Improving a nanobody design against ribonuclease VapC9

The target was the archaeal ribonuclease VapC9, with the sequence: MKVLLDTNILMAPEQLGLDVFSELERLGYLEWLVPQPVIEELSWLSEHSKKGRDRRAARVGLGLAARCARIPGYGEADDILETLAVDLGAAVLTSDRELKKRLSRRGITVIYPRQSRYLEIAMQKEY

The starting nanobody, numbered sequentially rather than by an antibody scheme, was: QVKLEESGGGLVQAGGSLRLSCAASERISRKSLVAWFRQAPGAEREFVAVIDWKDGYTYYADSVKGRFTISRDNAKVTVYLQMNNLKREDTAVYFCAVGTETTSFLNVDTYDYWGQGTQVTVSS

Co-folded model of the target and the binder:
Amino acid sequence: MKVLLDTNILMAPEQLGLDVFSELERLGYLEWLVPQPVIEELSWLSEHSKKGRDRRAARVGLGLAARCARIPGYGEADDILETLAVDLGAAVLTSDRELKKRLSRRGITVIYPRQSRYLEIAMQKEY
Amino acid sequence: QVKLEESGGGLVQAGGSLRLSCAASERISRKSLVAWFRQAPGAEREFVAVIDWKDGYTYYADSVKGRFTISRDNAKVTVYLQMNNLKREDTAVYFCAVGTETTSFLNVDTYDYWGQGTQVTVSS
């Protein structure tokens, strides 16, 4: 199964101690995808974030992204993640609650961190 | 305004090779995707291959992976599609496209400029 990763998730191993790839494998997601705008954001943060912790986390995130398949695209990261998820039939791994809601409304499978220790597949809710 | 001119199409026997070219009329900005799409009769345009103009990264549809190679010549502002081991299902009009800002590589609607297409016909 395919999964798209966002910037915050790729920074999570350094910031939260979460083993993202082991958890994705546990959930059956073996094809890890990173959109080009996410790589560009990580590169920018690694050089320009005011906090040294965030610069280091972004550098770690770039190393993790190198283990993923890079997906071409330009534009706002959330828009590209949504479009690619539909086009590729991929889940999205994100910690952003607003993005999670947006993607779930489109019927896109969302994976998110729980208690900073493991990943969980979001259940769709009816409104 | 970028004009795109495809060439290199034609008739070829199955198992054969063709090389398509797409020449741009002016420089392509660094934050651009240049892609090949194809359209068989009665079908929608489908993604074939893309090159990221910024760093030369390439991506392929599963149906052509290992047989087709996209490449570029920055000096000539030209993109190529080398098509090897051609199959009957590769028969289509091949289009070159450039997306310069907000572009998703699979989405035809996000590409800003299109060539007129070149016919590729693969016979048995």

All structures and binding effects described here came from calculation, not from experiment.

When V50L+L106H was put into the binder, predicted affinity fell far below the baseline, the best design so far. The binder's Val50, in CDR2, had rested on target Pro72, and its Leu106, in CDR3, on target Asp87 and Leu88. The variant could not be placed on the target with confidence, so neither edit could be blamed individually.

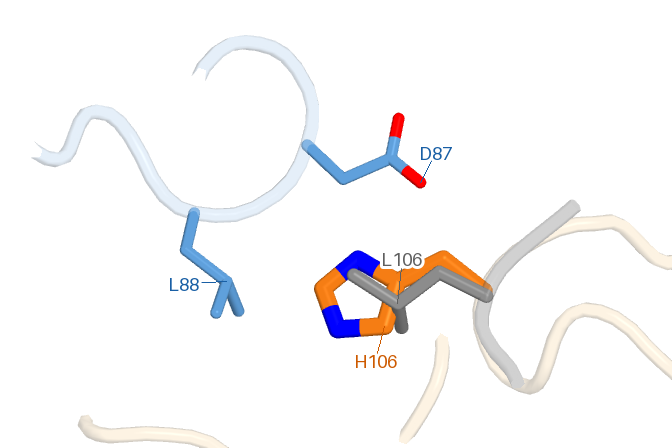
L106H is shown by target Asp87 and Leu88, with the old side chain gray, the new one orange and the target's residues blue. Throughout, dashed lines are the polar contacts of just the one model drawn; the text follows the consensus of the predictions, so the two can differ.

For Y59S, the affinity prediction was flat. Tyr59 in CDR2 had lain against target Ile71 and Pro72, whereas the small serine only grazed Pro72. The ring apparently contributed little at this stage, and the baseline was retained.

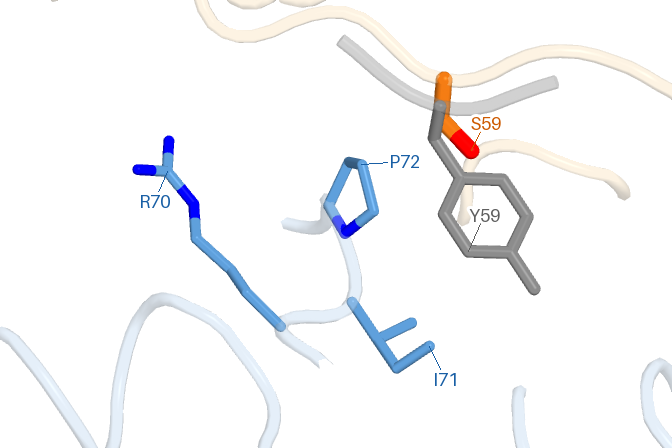
Y59S is shown by target Arg70, Ile71 and Pro72.

The L106V variant's predicted affinity rose above the baseline. The shorter valine kept contact with target Asp87 but gave up Leu88, which the binder's Phe105 now reached. In CDR2, Tyr57 gained target Gln36, Tyr59 left Pro72, and Lys54 and Asp55 lost their salt bridges to target Glu40 and Arg70. Better seating of the Phe105 ring may have outweighed these losses, even though Asp55 now lay near the like-charged Glu40. This variant became the baseline.

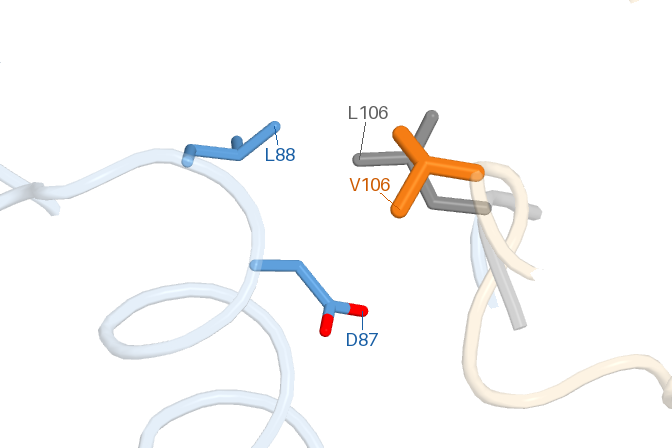
L106V is shown by target Asp87 and Leu88.

Carrying Y57W, the binder was predicted to attach far less firmly. Tyr57 had bridged target Gln36, on a helix, and Arg70 and Ile71, on a strand. Tryptophan touched only Arg70, suggesting that its larger ring did not fit between them. Although binder Asp55 recovered its salt bridge to Arg70, the edit was dropped.

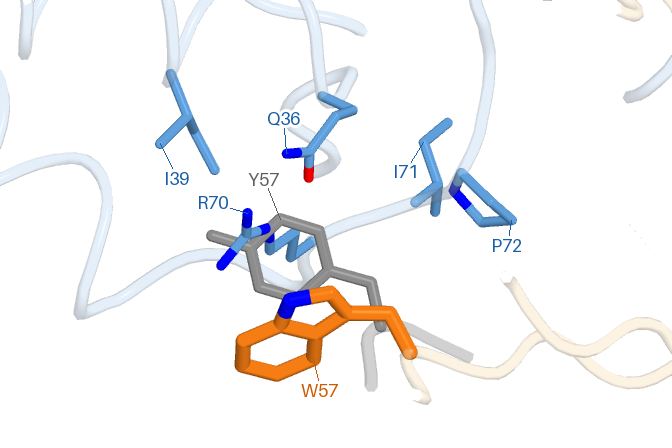
Y57W is shown by target Gln36, Ile39, Arg70, Ile71 and Pro72.

When Y59F was introduced, computed affinity held. Tyr59 touched target Leu88 in this baseline, while phenylalanine lay on Ile71 and Pro72. The binder's Lys54 and Asp55 regained their salt bridges, but its Lys65 lost one to target Glu31. Removing the hydroxyl seemed to trade one set of contacts for another, and tyrosine stayed.

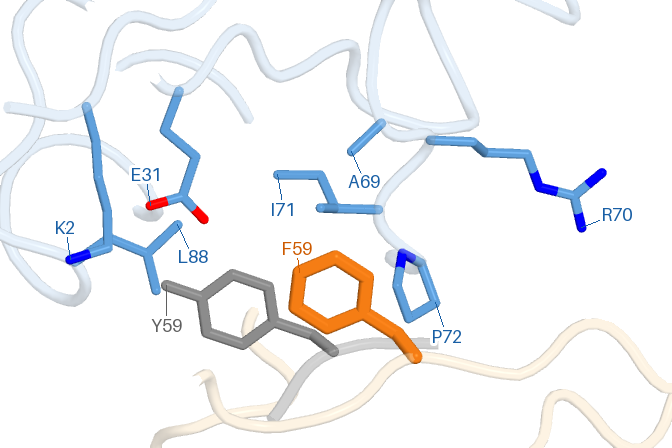
Y59F is shown with nearby target residues, including Glu31, Ile71, Pro72 and Leu88.

For K31R+T100L, the prediction was essentially unchanged. At position 31 in CDR1, arginine lay against target Tyr74 as lysine had, consistent with their similar length and charge. Position 100 in CDR3 made no lasting contact as either threonine or leucine. Binder Tyr59 gained a hydrogen bond to target Glu31, and binder Glu101 reached Tyr74, but without evident benefit. Neither edit was kept.

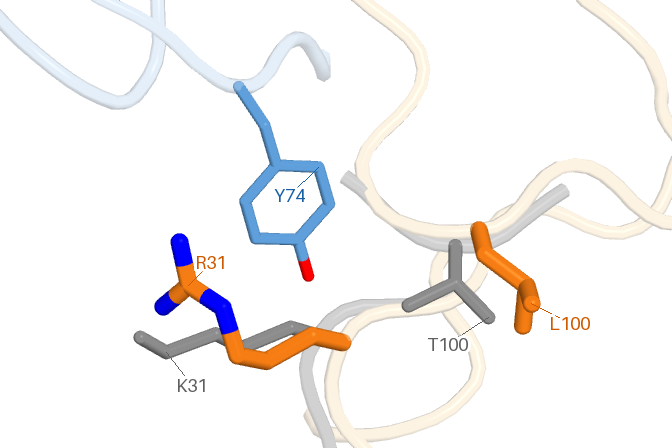
K31R+T100L is shown with target Tyr74.

The Y57E variant's predicted affinity sank below the baseline. Glutamate still touched target Arg70 but formed no salt bridge with it, and the contacts with Gln36 and Ile71 disappeared. A flexible, charged side chain was probably a poor substitute for the flat face of a ring, so Tyr57 remained.

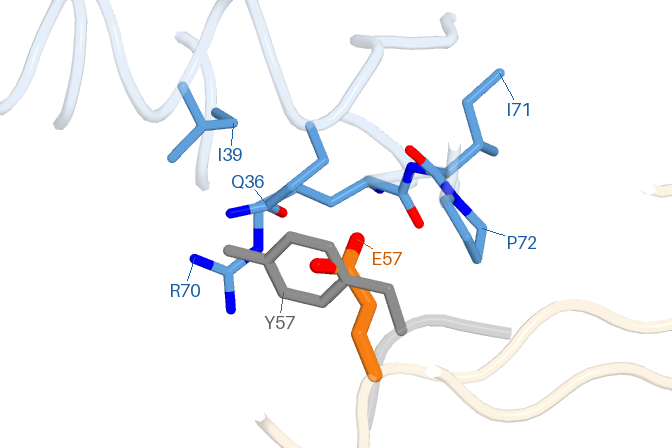
Y57E is shown by target Gln36, Ile39, Arg70, Ile71 and Pro72.

Carrying K31W+N107R, the binder was expected to attach more firmly. Tryptophan took over the lysine's contact with target Tyr74. In CDR3, Asn107 had made no steady contact, but the longer, positive arginine formed a salt bridge with target Asp87. The binder's Asp52 also gained contacts with Gln36 and Pro72, and its Lys54 again paired with Glu40. The new charge pair at Asp87 was a plausible cause, though this variant could not separate the two edits. Both entered the baseline.

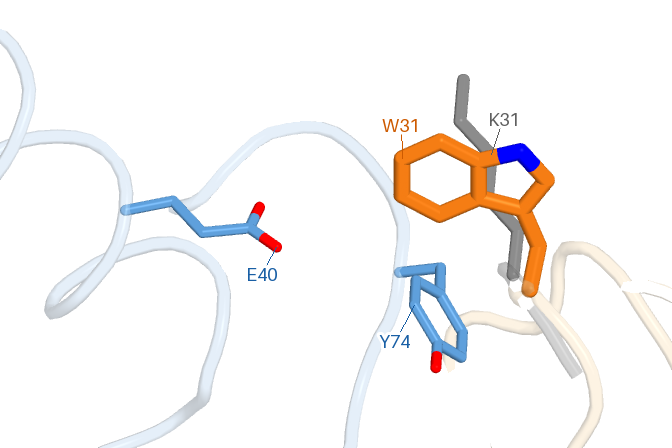
K31W is shown by target Glu40 and Tyr74.

When D55N was added, predicted affinity rose. Asp55 in CDR2 had hydrogen-bonded to target Gln36 while lying close to the negative Glu40. Asparagine, similar in shape but neutral, kept the bond and presumably relieved the repulsion. The gain came despite the loss of the Lys54 salt bridge and of binder Val50's contact with Pro72. This variant became the baseline.

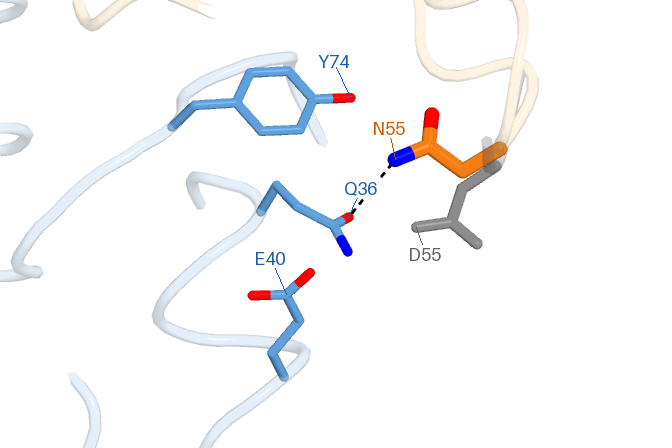
D55N is shown by target Gln36, Glu40 and Tyr74.

For T103A, the computed affinity was flat. Thr103 in CDR3 had rested on Ile80 and Thr83 of a target helix, and alanine touched both as well as Leu84. Binder Thr102 lost its backbone hydrogen bond to Tyr74, and Ser104 its bond to Asp87. A methyl group seemed sufficient here but offered no net advantage, and threonine was retained.

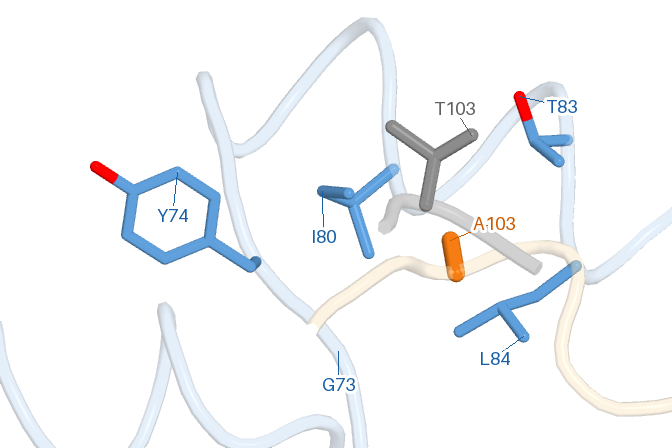
T103A is shown with nearby target residues, including Ile80, Thr83 and Leu84.

The T58W+S104W variant's predicted affinity sank far below the baseline. Thr58 in CDR2 had only brushed target residues 70 to 72, and its replacement lay on Ala69. In CDR3, Trp104 leaned on target Thr83 and gave up the serine's hydrogen bond to Asp87, while the backbone bond to target Tyr74 passed from Thr102 to Thr103. Two bulky rings may have strained the fit, but their separate effects were unknown. Both were discarded.

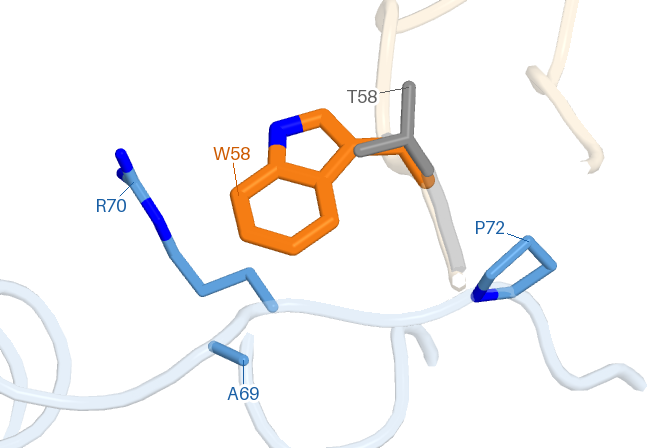
T58W is shown by target Ala69, Arg70 and Pro72.

Carrying V106G, the binder was predicted to attach less firmly. Valine had rested against target Asp87, and glycine, with no side chain, made no stable contact. It may also have made CDR3 more flexible. Shortening leucine had helped, but some bulk was apparently needed, so Val106 stayed.

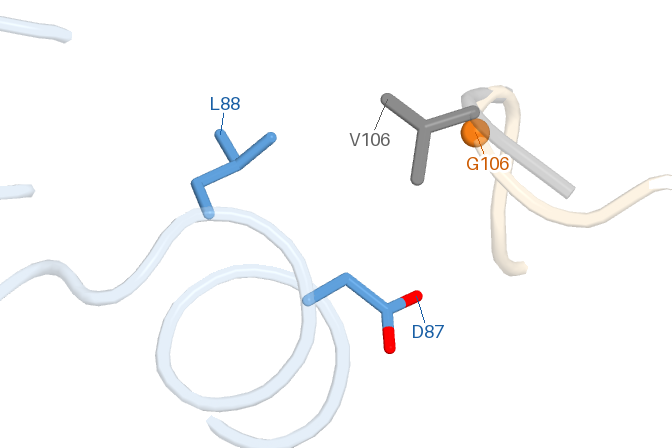
V106G is shown by target Asp87 and Leu88.

When W31R was introduced, modelled affinity held. Trp31 no longer touched the target consistently in this baseline, and arginine restored contact with Tyr74 to no clear effect. This suggested that the earlier gain from K31W+N107R owed more to Arg107, although that edit was never tested alone. Trp31 was retained.

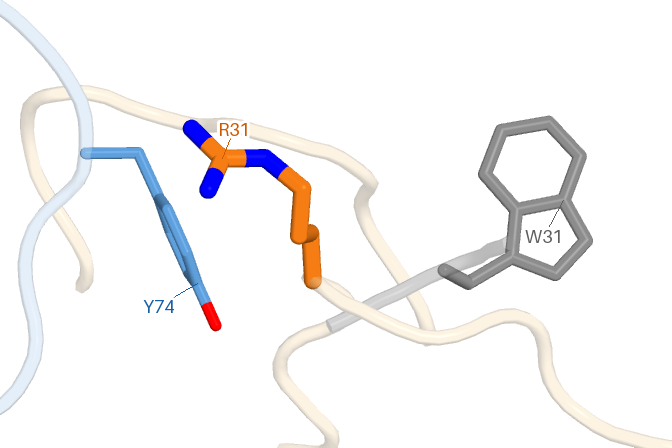
W31R is shown by target Tyr74, with the old binder laid onto the new pose.

For S104R, the prediction stayed level. Arginine replaced the serine's hydrogen bond to target Asp87 with a salt bridge and also touched Thr83. However, binder Asp52 lost its packing against Tyr74, and Thr102 its backbone bond to that residue. These losses may have offset the gain, and with Arg107 already paired to Asp87, a second positive charge perhaps added little. Serine stayed.

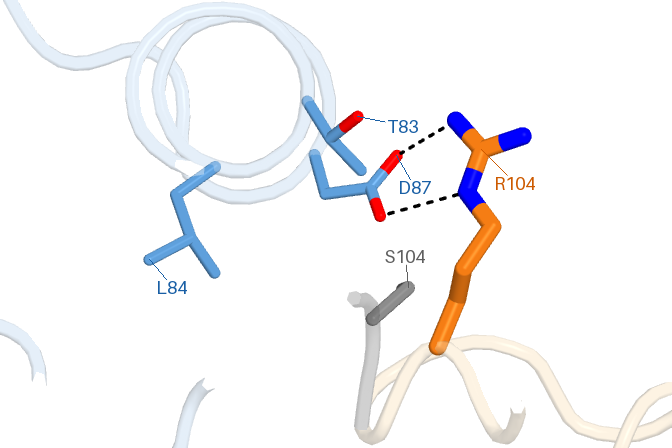
S104R is shown by target Thr83, Leu84 and Asp87.

The Y57F variant's predicted affinity remained about equal to the baseline. Phenylalanine preserved the tyrosine's contacts with target Gln36, Arg70, Ile71 and Pro72, and added Ile39. Taken with the tryptophan and glutamate results, this implied that the six-membered ring mattered and the hydroxyl was dispensable. The baseline was unchanged.

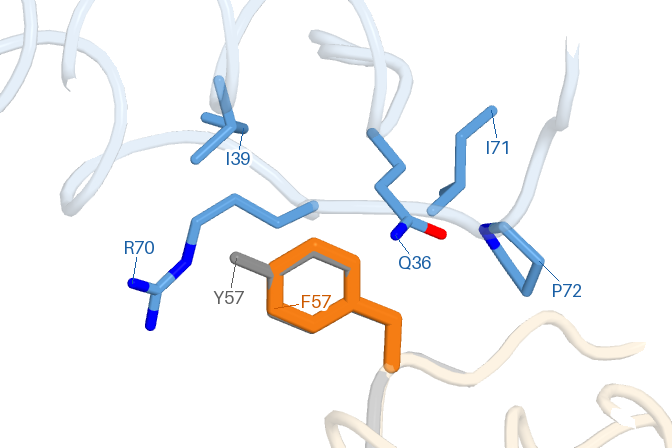
Y57F is shown by target Gln36, Ile39, Arg70, Ile71 and Pro72.

The best design overall carried K31W+D55N+L106V+N107R. It had a confidently modelled interface and was predicted to bind far better than the starting nanobody. Its sequence was: QVKLEESGGGLVQAGGSLRLSCAASERISRWSLVAWFRQAPGAEREFVAVIDWKNGYTYYADSVKGRFTISRDNAKVTVYLQMNNLKREDTAVYFCAVGTETTSFVRVDTYDYWGQGTQVTVSS

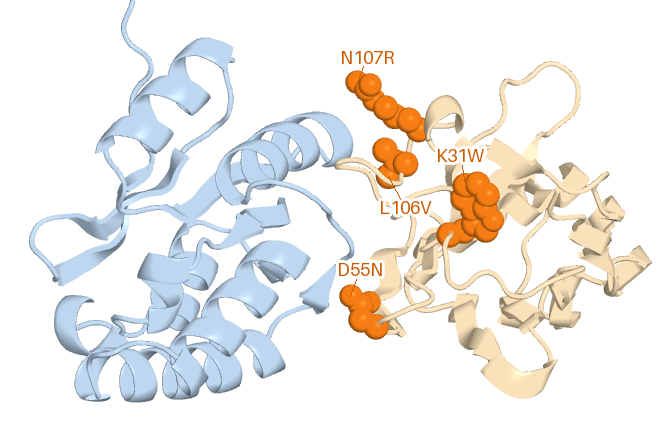
The final complex is shown with the target pale blue, the binder pale orange and the side chains that differ from the start as orange spheres.

The predictions favored an interface carried by CDR2 and CDR3. In CDR2, they favored tyrosine or phenylalanine at position 57, against target Gln36 and residues 70 to 72, and a neutral hydrogen-bonding residue at 55, near target Glu40. In CDR3, they favored a compact hydrophobic side chain at 106 and, less certainly, a positive one at 107, both facing target Asp87. Binder Phe105 covered the hydrophobic patch of Ile71, Pro72, Leu84 and Leu88, while Asp52 and the Thr102 backbone held target Tyr74, though none of these three binder residues was varied. Binder positions 31, 59 and 103 were tolerant, and 104 accepted serine or arginine. The predictions argued against tryptophan or glutamate at 57, a negative charge at 55, glycine at 106, and the combinations V50L+L106H and T58W+S104W.